# An antibody Fv against a BrnT family toxin

The binder covers an acidic surface of a bacterial BrnT family toxin, where helices mixing carboxylates with hydrophobic patches lie beside a turn bearing two aspartates.

Target sequence: MPLYFFHWTEDIIEHLTLNGVSPDDFETVVMDEASEVTTSRSTGRPVRIGFTDDGRLLLCVFDWIDDQETEIEPRTAYEIHA

Starting Fv: VH: QVQLQESGPGLVKPSETLSLTCTVSGFSVSDFGLHWVRQAPGKGLEWLGVIKLGGFTVYNTPFTSRLTISVDTSKNQFSLKLSSVTAADTAVYYCARLFSGYFDHWGQGTLVTVSS VL: EIVLTQSPDFQSVTPKEKVTITCRASQSIHSFLHWYQQKPDQSPKLLIKHASTLASGIPSRFSGSGSGTDFTLTINSLEAEDAATYYCQQTFRKPWTFGQGTKLEIK

Computed backbone of the complex, before any changes:
Amino acid sequence: MPLYFFHWTEDIIEHLTLNGVSPDDFETVVMDEASEVTTSRSTGRPVRIGFTDDGRLLLCVFDWIDDQETEIEPRTAYEIHA
Amino acid sequence: QVQLQESGPGLVKPSETLSLTCTVSGFSVSDFGLHWVRQAPGKGLEWLGVIKLGGFTVYNTPFTSRLTISVDTSKNQFSLKLSSVTAADTAVYYCARLFSGYFDHWGQGTLVTVSS
Amino acid sequence: EIVLTQSPDFQSVTPKEKVTITCRASQSIHSFLHWYQQKPDQSPKLLIKHASTLASGIPSRFSGSGSGTDFTLTINSLEAEDAATYYCQQTFRKPWTFGQGTKLEIK
Repeated sequence: MPLYFFHWTEDIIEHLTLNGVSPDDFETVVMDEASEVTTSRSTGRPVRIGFTDDGRLLLCVFDWIDDQETEIEPRTAYEIHA
Repeated sequence: QVQLQESGPGLVKPSETLSLTCTVSGFSVSDFGLHWVRQAPGKGLEWLGVIKLGGFTVYNTPFTSRLTISVDTSKNQFSLKLSSVTAADTAVYYCARLFSGYFDHWGQGTLVTVSS
Repeated sequence: EIVLTQSPDFQSVTPKEKVTITCRASQSIHSFLHWYQQKPDQSPKLLIKHASTLASGIPSRFSGSGSGTDFTLTINSLEAEDAATYYCQQTFRKPWTFGQGTKLEIK
């Protein structure tokens, strides 16, 4: 189970709220070892794809703040459908 | 048609382990967040914890050393074990399904009394 | 941990009156606040999701409002069957927490 520190700003929380995604949803997906690890084709940002507690499939985008990849700045997230 | 039903002993002695099972029908335990909530007699609701897909668990802080939530996908059941119980653990225990950020279905609840 | 404080703890009410119940969060939870009704000897039932959206099958006399830290549940014309205990709950951050409850009784 990876341990991360999430640096939330109010602007990002408000953005995710418009997509129906709470900080809890985001952190759940990013910390889940079963989530898919990939990168954004358009920005090169890290991406995690995985399930919330209620079964929604989320795509979560963030930046690494540190070289050791332990500190995360969330950027966006939204539900995706197969 | 979605149903959740709690089962287990109604009486547990102090210092022993409380053990309950939630049997579900109408959905698979592998598709939803599966939660336990309890309510002491005459008191409010208290969230205990969750087990999600892949077996990842999160417990409410006072219970992290005593609580175990597990799932048996072959029986479509999940269970709760609470160790070292005291009279303060006397409560109605509910299992509940989370859907779209809220609990949309609850079991009927089962009273567990901790008494010497 | 996010503490939800409801007010009042108890209210004795007359049918057809307008009733308001408040829930205040110890920090902003944006709109991740839900309301449940629990009648005696029953499990809780969802009334309002995400602060203001009426759950399916719930009468329109129920409504919710608020965001951030201050939330209100309103019953516009109380009916006898609305005698129950009402709880707010947040899902903004784990551990998820409930308010202490507001009990409504009919005079």

All structures and outcomes here come from computational prediction, not measurement. Numbering is sequential along each chain. Binder residues are marked VH or VL, and unmarked residues are the target's. Each step is compared with the baseline, the best design so far.

## The CDR3 loops and the rim

Step 1. How does VH Ser100→Asn + VL Arg93→Phe affect binding?

Result: Predicted binding strength increases greatly, and both edits enter the baseline. VL 93 trades a salt bridge with target Glu27 for packing against Trp8, Pro23 and Glu27. VH 100 keeps its backbone hydrogen bond to Asp54, and VL Trp96 gains a hydrogen bond to Asp24. The tryptophan and proline plausibly suit a ring better than a charge, though either edit could drive the gain.

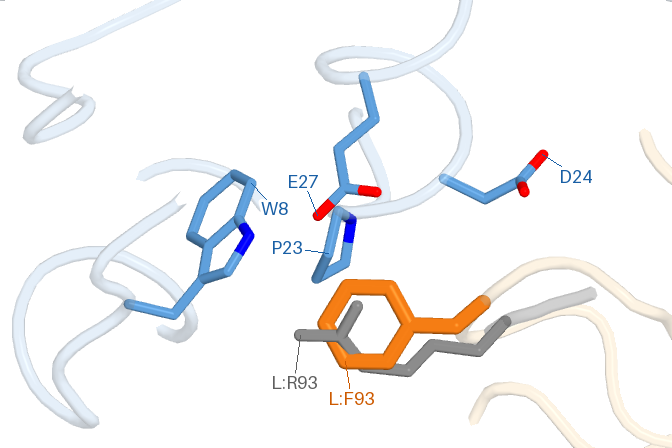
VL Arg93→Phe is shown with target Trp8, Pro23, Asp24 and Glu27, with the old side chain gray, the new one orange and target residues blue. Dashes in these pictures mark polar contacts in a single prediction; the discussion ignores those that don't recur across predictions.

Step 2. Is it fair to say that VL His30→Tyr + VL Lys94→His outperforms the baseline?

Result: No, it is predicted to underperform badly. VL His30 hydrogen-bonds to target Glu10 and rests against Ile13, while VL Lys94 forms salt bridges with Asp24 and Asp53 and a hydrogen bond to Thr28. The variant cannot be placed reliably, so its contacts are unknown. Losing the positive charge between two aspartates is a plausible cause.

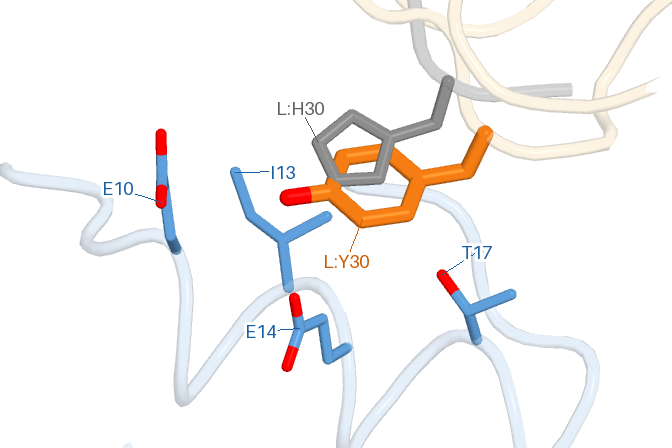
VL His30→Tyr is shown with target Glu10, Ile13, Glu14 and Thr17.

Step 3. Might VH Phe56→Arg + VH Asn100→Phe bind more poorly?

Result: Yes, much poorer binding is expected. VH Arg56 gains a salt bridge with target Asp32 but gives up the ring's contacts with Met1 and Met31. VH Phe100 keeps the backbone bond and leans on Arg56, while VL Trp96 loses its bond to Asp24. The added contacts apparently cannot repay these losses.

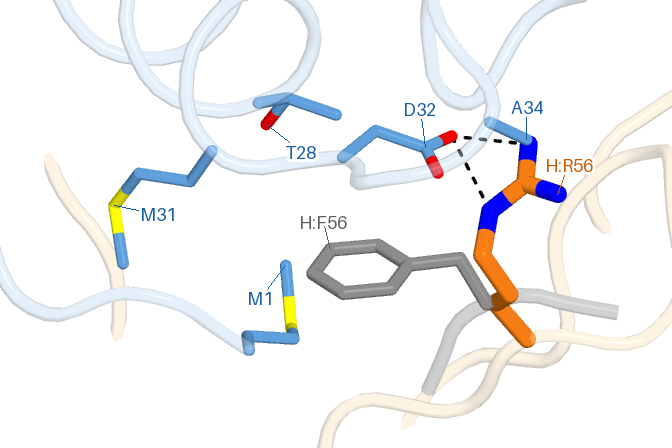
VH Phe56→Arg is shown with target Met1, Thr28, Met31 and Asp32.

Step 4. Is VH Phe56→Ile + VH Asn100→Leu a stronger binder than the baseline?

Result: No, it is predicted to be far weaker. VH Ile56 touches target Asp32 but neither methionine. VH Leu100 keeps the backbone bond, and VL Trp96 again loses its bond. Steps 3 and 4 suggest a preference for a ring at VH 56, a polar residue at VH 100, or both.

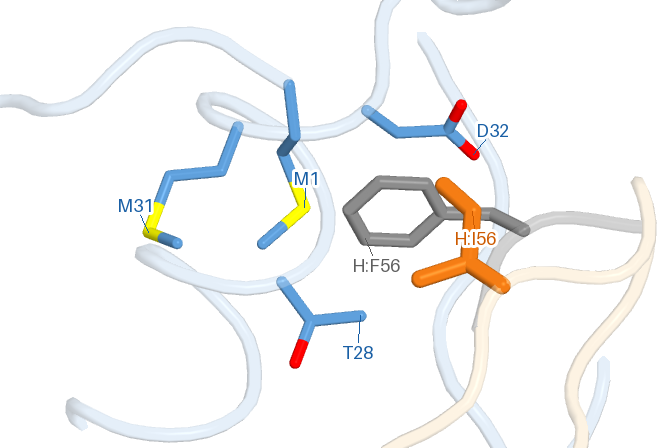
VH Phe56→Ile is shown with target Met1, Thr28, Met31 and Asp32.

## The helical face and the base of CDR-H3

Step 5. What does VL Phe32→Trp + VL Thr91→Ser do to binding?

Result: Computed binding strength increases, and both edits are kept. Where VL Phe32 meets target Ser22 and Pro23, tryptophan spreads across Thr17, Gly20, Val21 and Ser22 and hydrogen-bonds to Thr17. VL 91 stays marginal. New hydrogen bonds also link VH Asn100 to Arg56 and VL His30 to Glu14, although some VH packing is lost. The larger ring, with its hydrogen-bond donor, seems the likelier contributor.

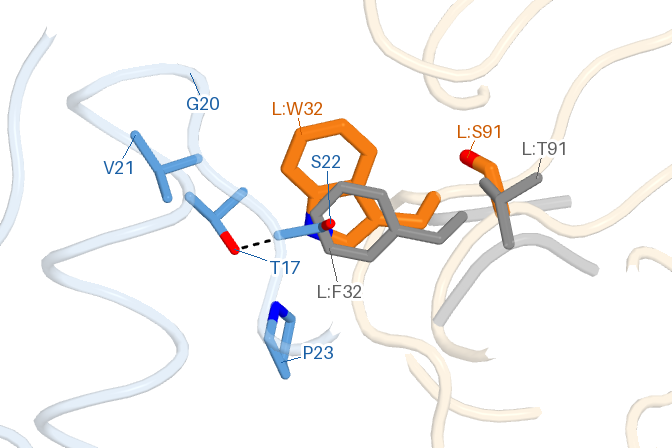
VL Phe32→Trp + VL Thr91→Ser is shown with target Thr17, Gly20, Val21, Ser22 and Pro23.

Step 6. Is it fair to say that VH Asp31→Asn + VH Leu98→Asn outperforms the baseline?

Result: Yes, it is predicted to do so, and it becomes the baseline. VH 31 only grazes target Asp54 and Gly55 either way, and VH 98 gives up its packing against Asp54. Nearby, VH His35 gains contact with Asp53, VH Lys52 with Asp32 and VH Phe56 with Met31, while a few other contacts lapse. Direct contacts explain little, but removing a negative charge and a greasy side chain near aspartates may help.

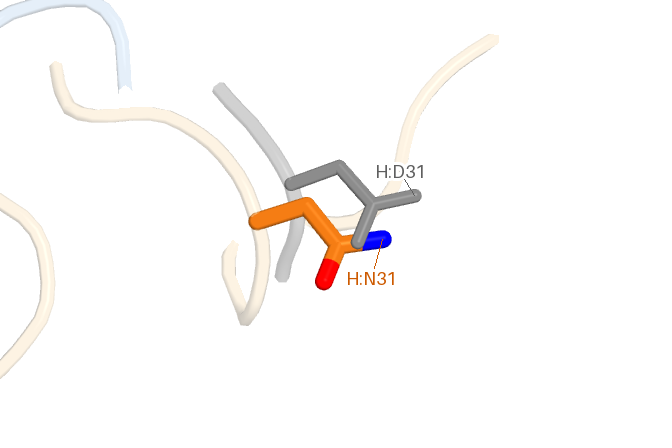
VH Asp31→Asn is shown with no target residue close enough to draw.

Step 7. Might VH Asn98→Leu + VL Phe92→Leu bind more poorly?

Result: Yes, poorer binding is expected. VL Leu92 keeps the backbone bond with target Asp24 and the contact with Pro23, but no longer reaches Ile13. VH 98 remains marginal, while VH His35 and VH Val50 lose their packing against Asp53. Either edit could be responsible.

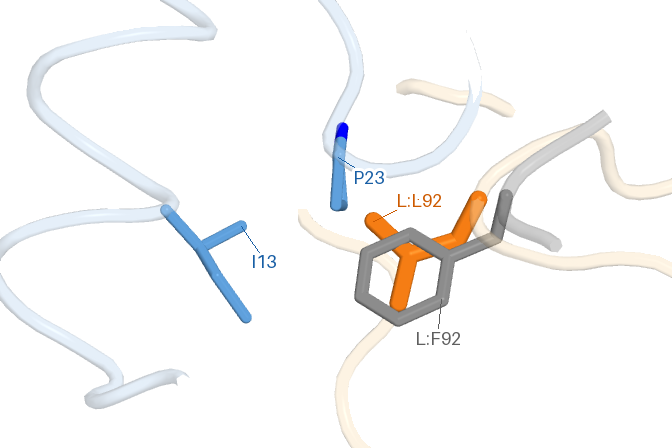
VL Phe92→Leu is shown with target Ile13 and Pro23.

Step 8. Is VH Val50→Thr + VL Ser91→Glu a stronger binder than the baseline?

Result: No, it is modelled as far weaker. VH Thr50 largely loses valine's contact with target Asp53. At VL 91, a serine that merely brushes Ser22 and Asp24 becomes a carboxylate close to Asp25, which probably repels it.

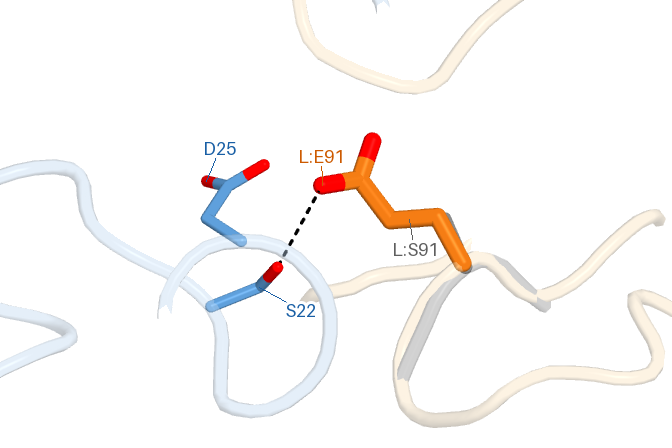
VL Ser91→Glu is shown with target Ser22 and Asp25.

## CDR-H1 and the aromatic contacts

Step 9. How does VH Phe32→Leu + VH Phe56→Tyr affect binding?

Result: Predicted binding strength is essentially unaffected, so the baseline stays. VH 32 hardly engages the target in either form. VH Tyr56 loses target Met1 but retains Met31 and Asp32, consistent with either ring serving here.

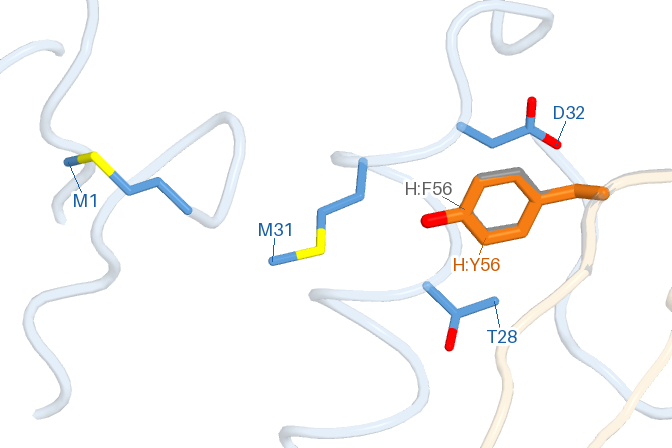
VH Phe56→Tyr is shown with target Met1, Thr28, Met31 and Asp32.

Step 10. Is it fair to say that VH His35→Leu + VH Phe99→Ile outperforms the baseline?

Result: No, it is predicted to fall far short. VH 35 loses steady contact with target Asp53, VH Phe56 loses Met31, and VH 99 only skims Asp54 before and after. Histidine may suit a neighboring carboxylate better than leucine does, though these modest contact changes do not fully explain the drop.

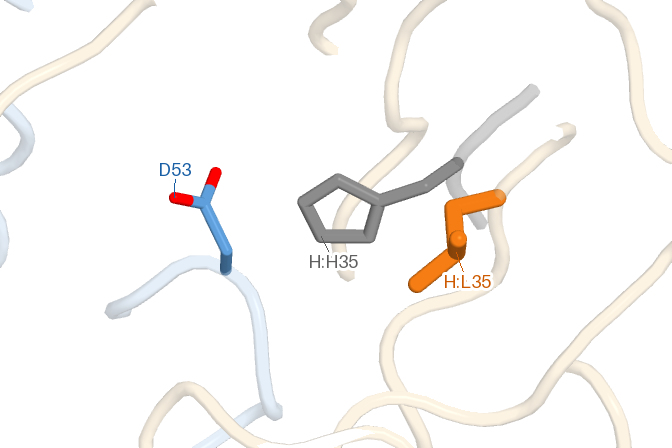
VH His35→Leu is shown with target Asp53.

Step 11. Might VH Gly33→His + VL Trp32→His bind more poorly?

Result: Yes, much poorer binding is expected. In the baseline, VH Gly33 bonds backbone to backbone with target Asp53, and VL Trp32 covers Thr17 and Gly20 through Ser22. The variant has no dependable modelled position, so crowding at VH 33 and reduced coverage at VL 32 are only possibilities.

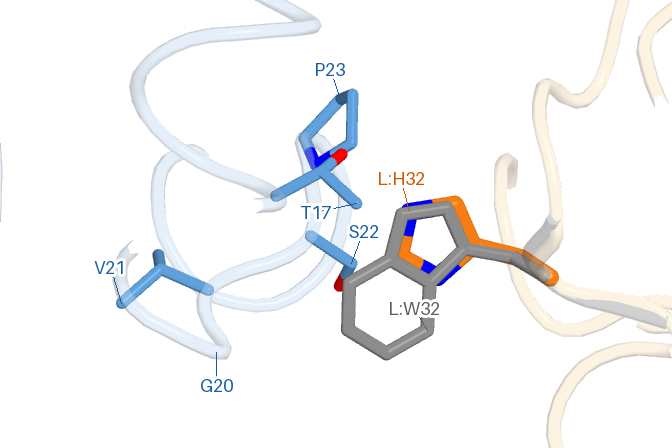
VL Trp32→His, laid onto the baseline's pose, is shown with target Thr17, Gly20, Val21, Ser22 and Pro23.

## The aspartate turn and CDR-L3

Step 12. Is VH Asn98→Ile + VL Phe93→Asp a stronger binder than the baseline?

Result: No, it is computed to be far weaker. VH Ile98 sits more closely against target Asp53 and Asp54 than asparagine does. VL Asp93 abandons the packing against Trp8, Pro23 and Glu27 and brings negative charge near Asp24 and Glu27, probably a double penalty.

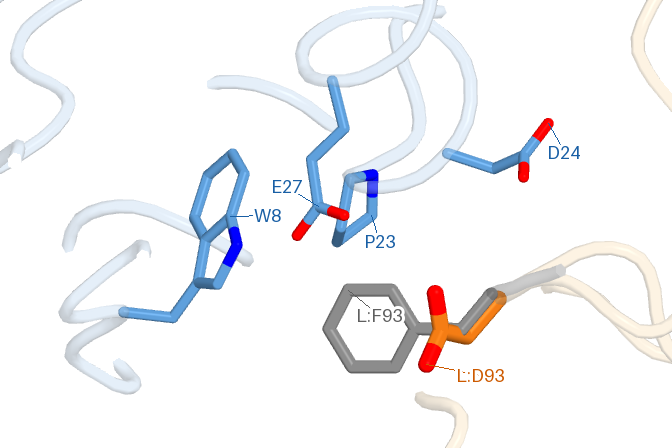
VL Phe93→Asp is shown with target Trp8, Pro23, Asp24 and Glu27.

Step 13. What does VH Asn31→Lys + VH Leu53→Ile do to binding?

Result: Predicted binding strength is about the same, and the baseline stays. VH Ile53 lies against target Phe51 as leucine does. VH 31 remains peripheral, and its lysine finds no salt bridge, which may be why the charge adds nothing evident.

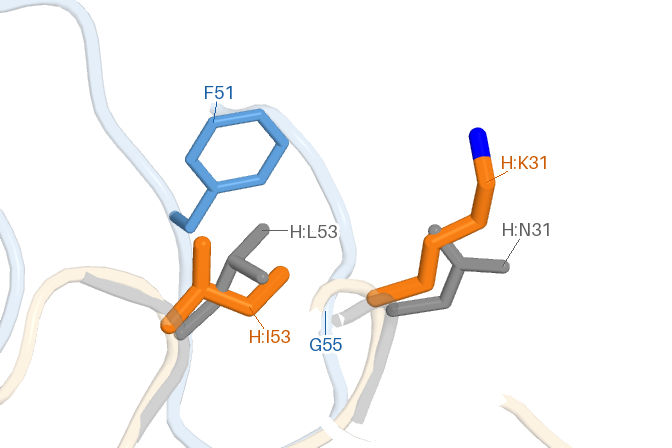
VH Asn31→Lys + VH Leu53→Ile is shown with target Phe51 and Gly55.

Step 14. Is it fair to say that VH Asn98→Tyr + VL Ser31→Ala outperforms the baseline?

Result: No, it is predicted to underperform. VH Tyr98 adds packing against target Asp54, but the contacts that VH His35, VH Lys52 and VH Phe56 gain in step 6 disappear. VL 31 scarcely reaches Thr17 either way. Bulk at VH 98 may disturb how its neighbors sit.

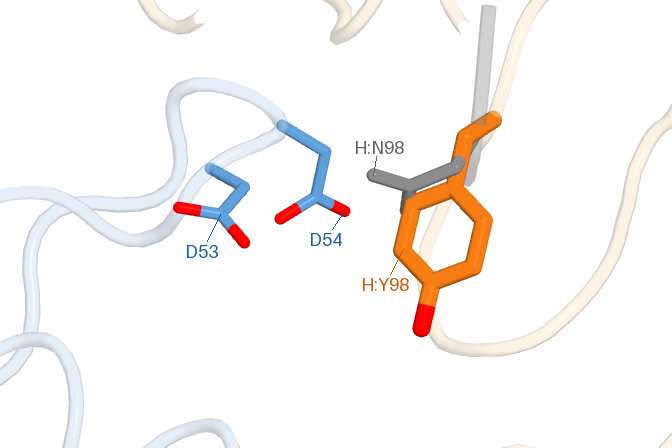
VH Asn98→Tyr is shown with target Asp53 and Asp54.

Step 15. Might VH Gly33→Tyr + VL Phe93→Ser bind more poorly?

Result: Yes, far poorer binding is expected. VH Tyr33 lies along target Thr52 through Gly55 but loses the backbone bond with Asp53, and VH His35 and VH Leu53 lose their packing. VL Ser93 leaves Trp8, Pro23 and Glu27, just brushing Asp24. Both edits plausibly hurt.

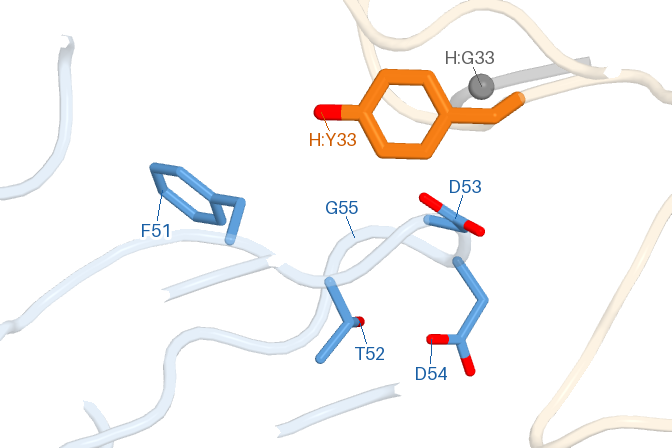
VH Gly33→Tyr is shown with target Phe51, Thr52, Asp53, Asp54 and Gly55.

## The whole interface

The best design comes from step 6 and is predicted to bind far better than the start. It carries VH Asp31→Asn + VH Leu98→Asn + VH Ser100→Asn + VL Phe32→Trp + VL Thr91→Ser + VL Arg93→Phe.

Final Fv: VH: QVQLQESGPGLVKPSETLSLTCTVSGFSVSNFGLHWVRQAPGKGLEWLGVIKLGGFTVYNTPFTSRLTISVDTSKNQFSLKLSSVTAADTAVYYCARNFNGYFDHWGQGTLVTVSS VL: EIVLTQSPDFQSVTPKEKVTITCRASQSIHSWLHWYQQKPDQSPKLLIKHASTLASGIPSRFSGSGSGTDFTLTINSLEAEDAATYYCQQSFFKPWTFGQGTKLEIK

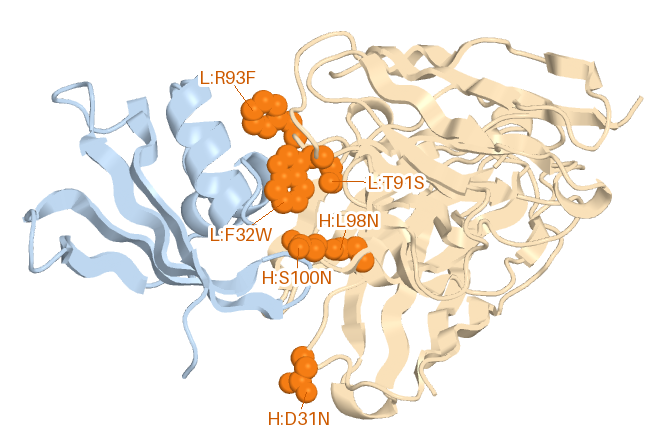
The final complex shows the target in pale blue, the binder in pale orange and side chains that differ from the start as orange spheres.

Because the edits come in pairs, individual preferences are inferred. The predictions favor aromatic rings on the target's less polar patches: VL Trp32 over Thr17 and Val21, VL Phe92 over Ile13 and Pro23, VL Phe93 over Trp8 and Pro23, and phenylalanine or tyrosine at VH 56 beside Met31. Leucine or isoleucine at VH 53 serves against Phe51.

Around the acidic residues, they favor keeping VL Lys94 between Asp24 and Asp53, VH Lys52 at Asp32, VL Trp96 at Asp24, and VH Gly33, VH His35 and VH Val50 at Asp53, with small, polar asparagines at VH 98 and VH 100. They disfavor carboxylates at VL 91 and VL 93, bulk at VH 33, large or greasy side chains at VH 98 and VH 100, and smaller replacements for the contacting rings.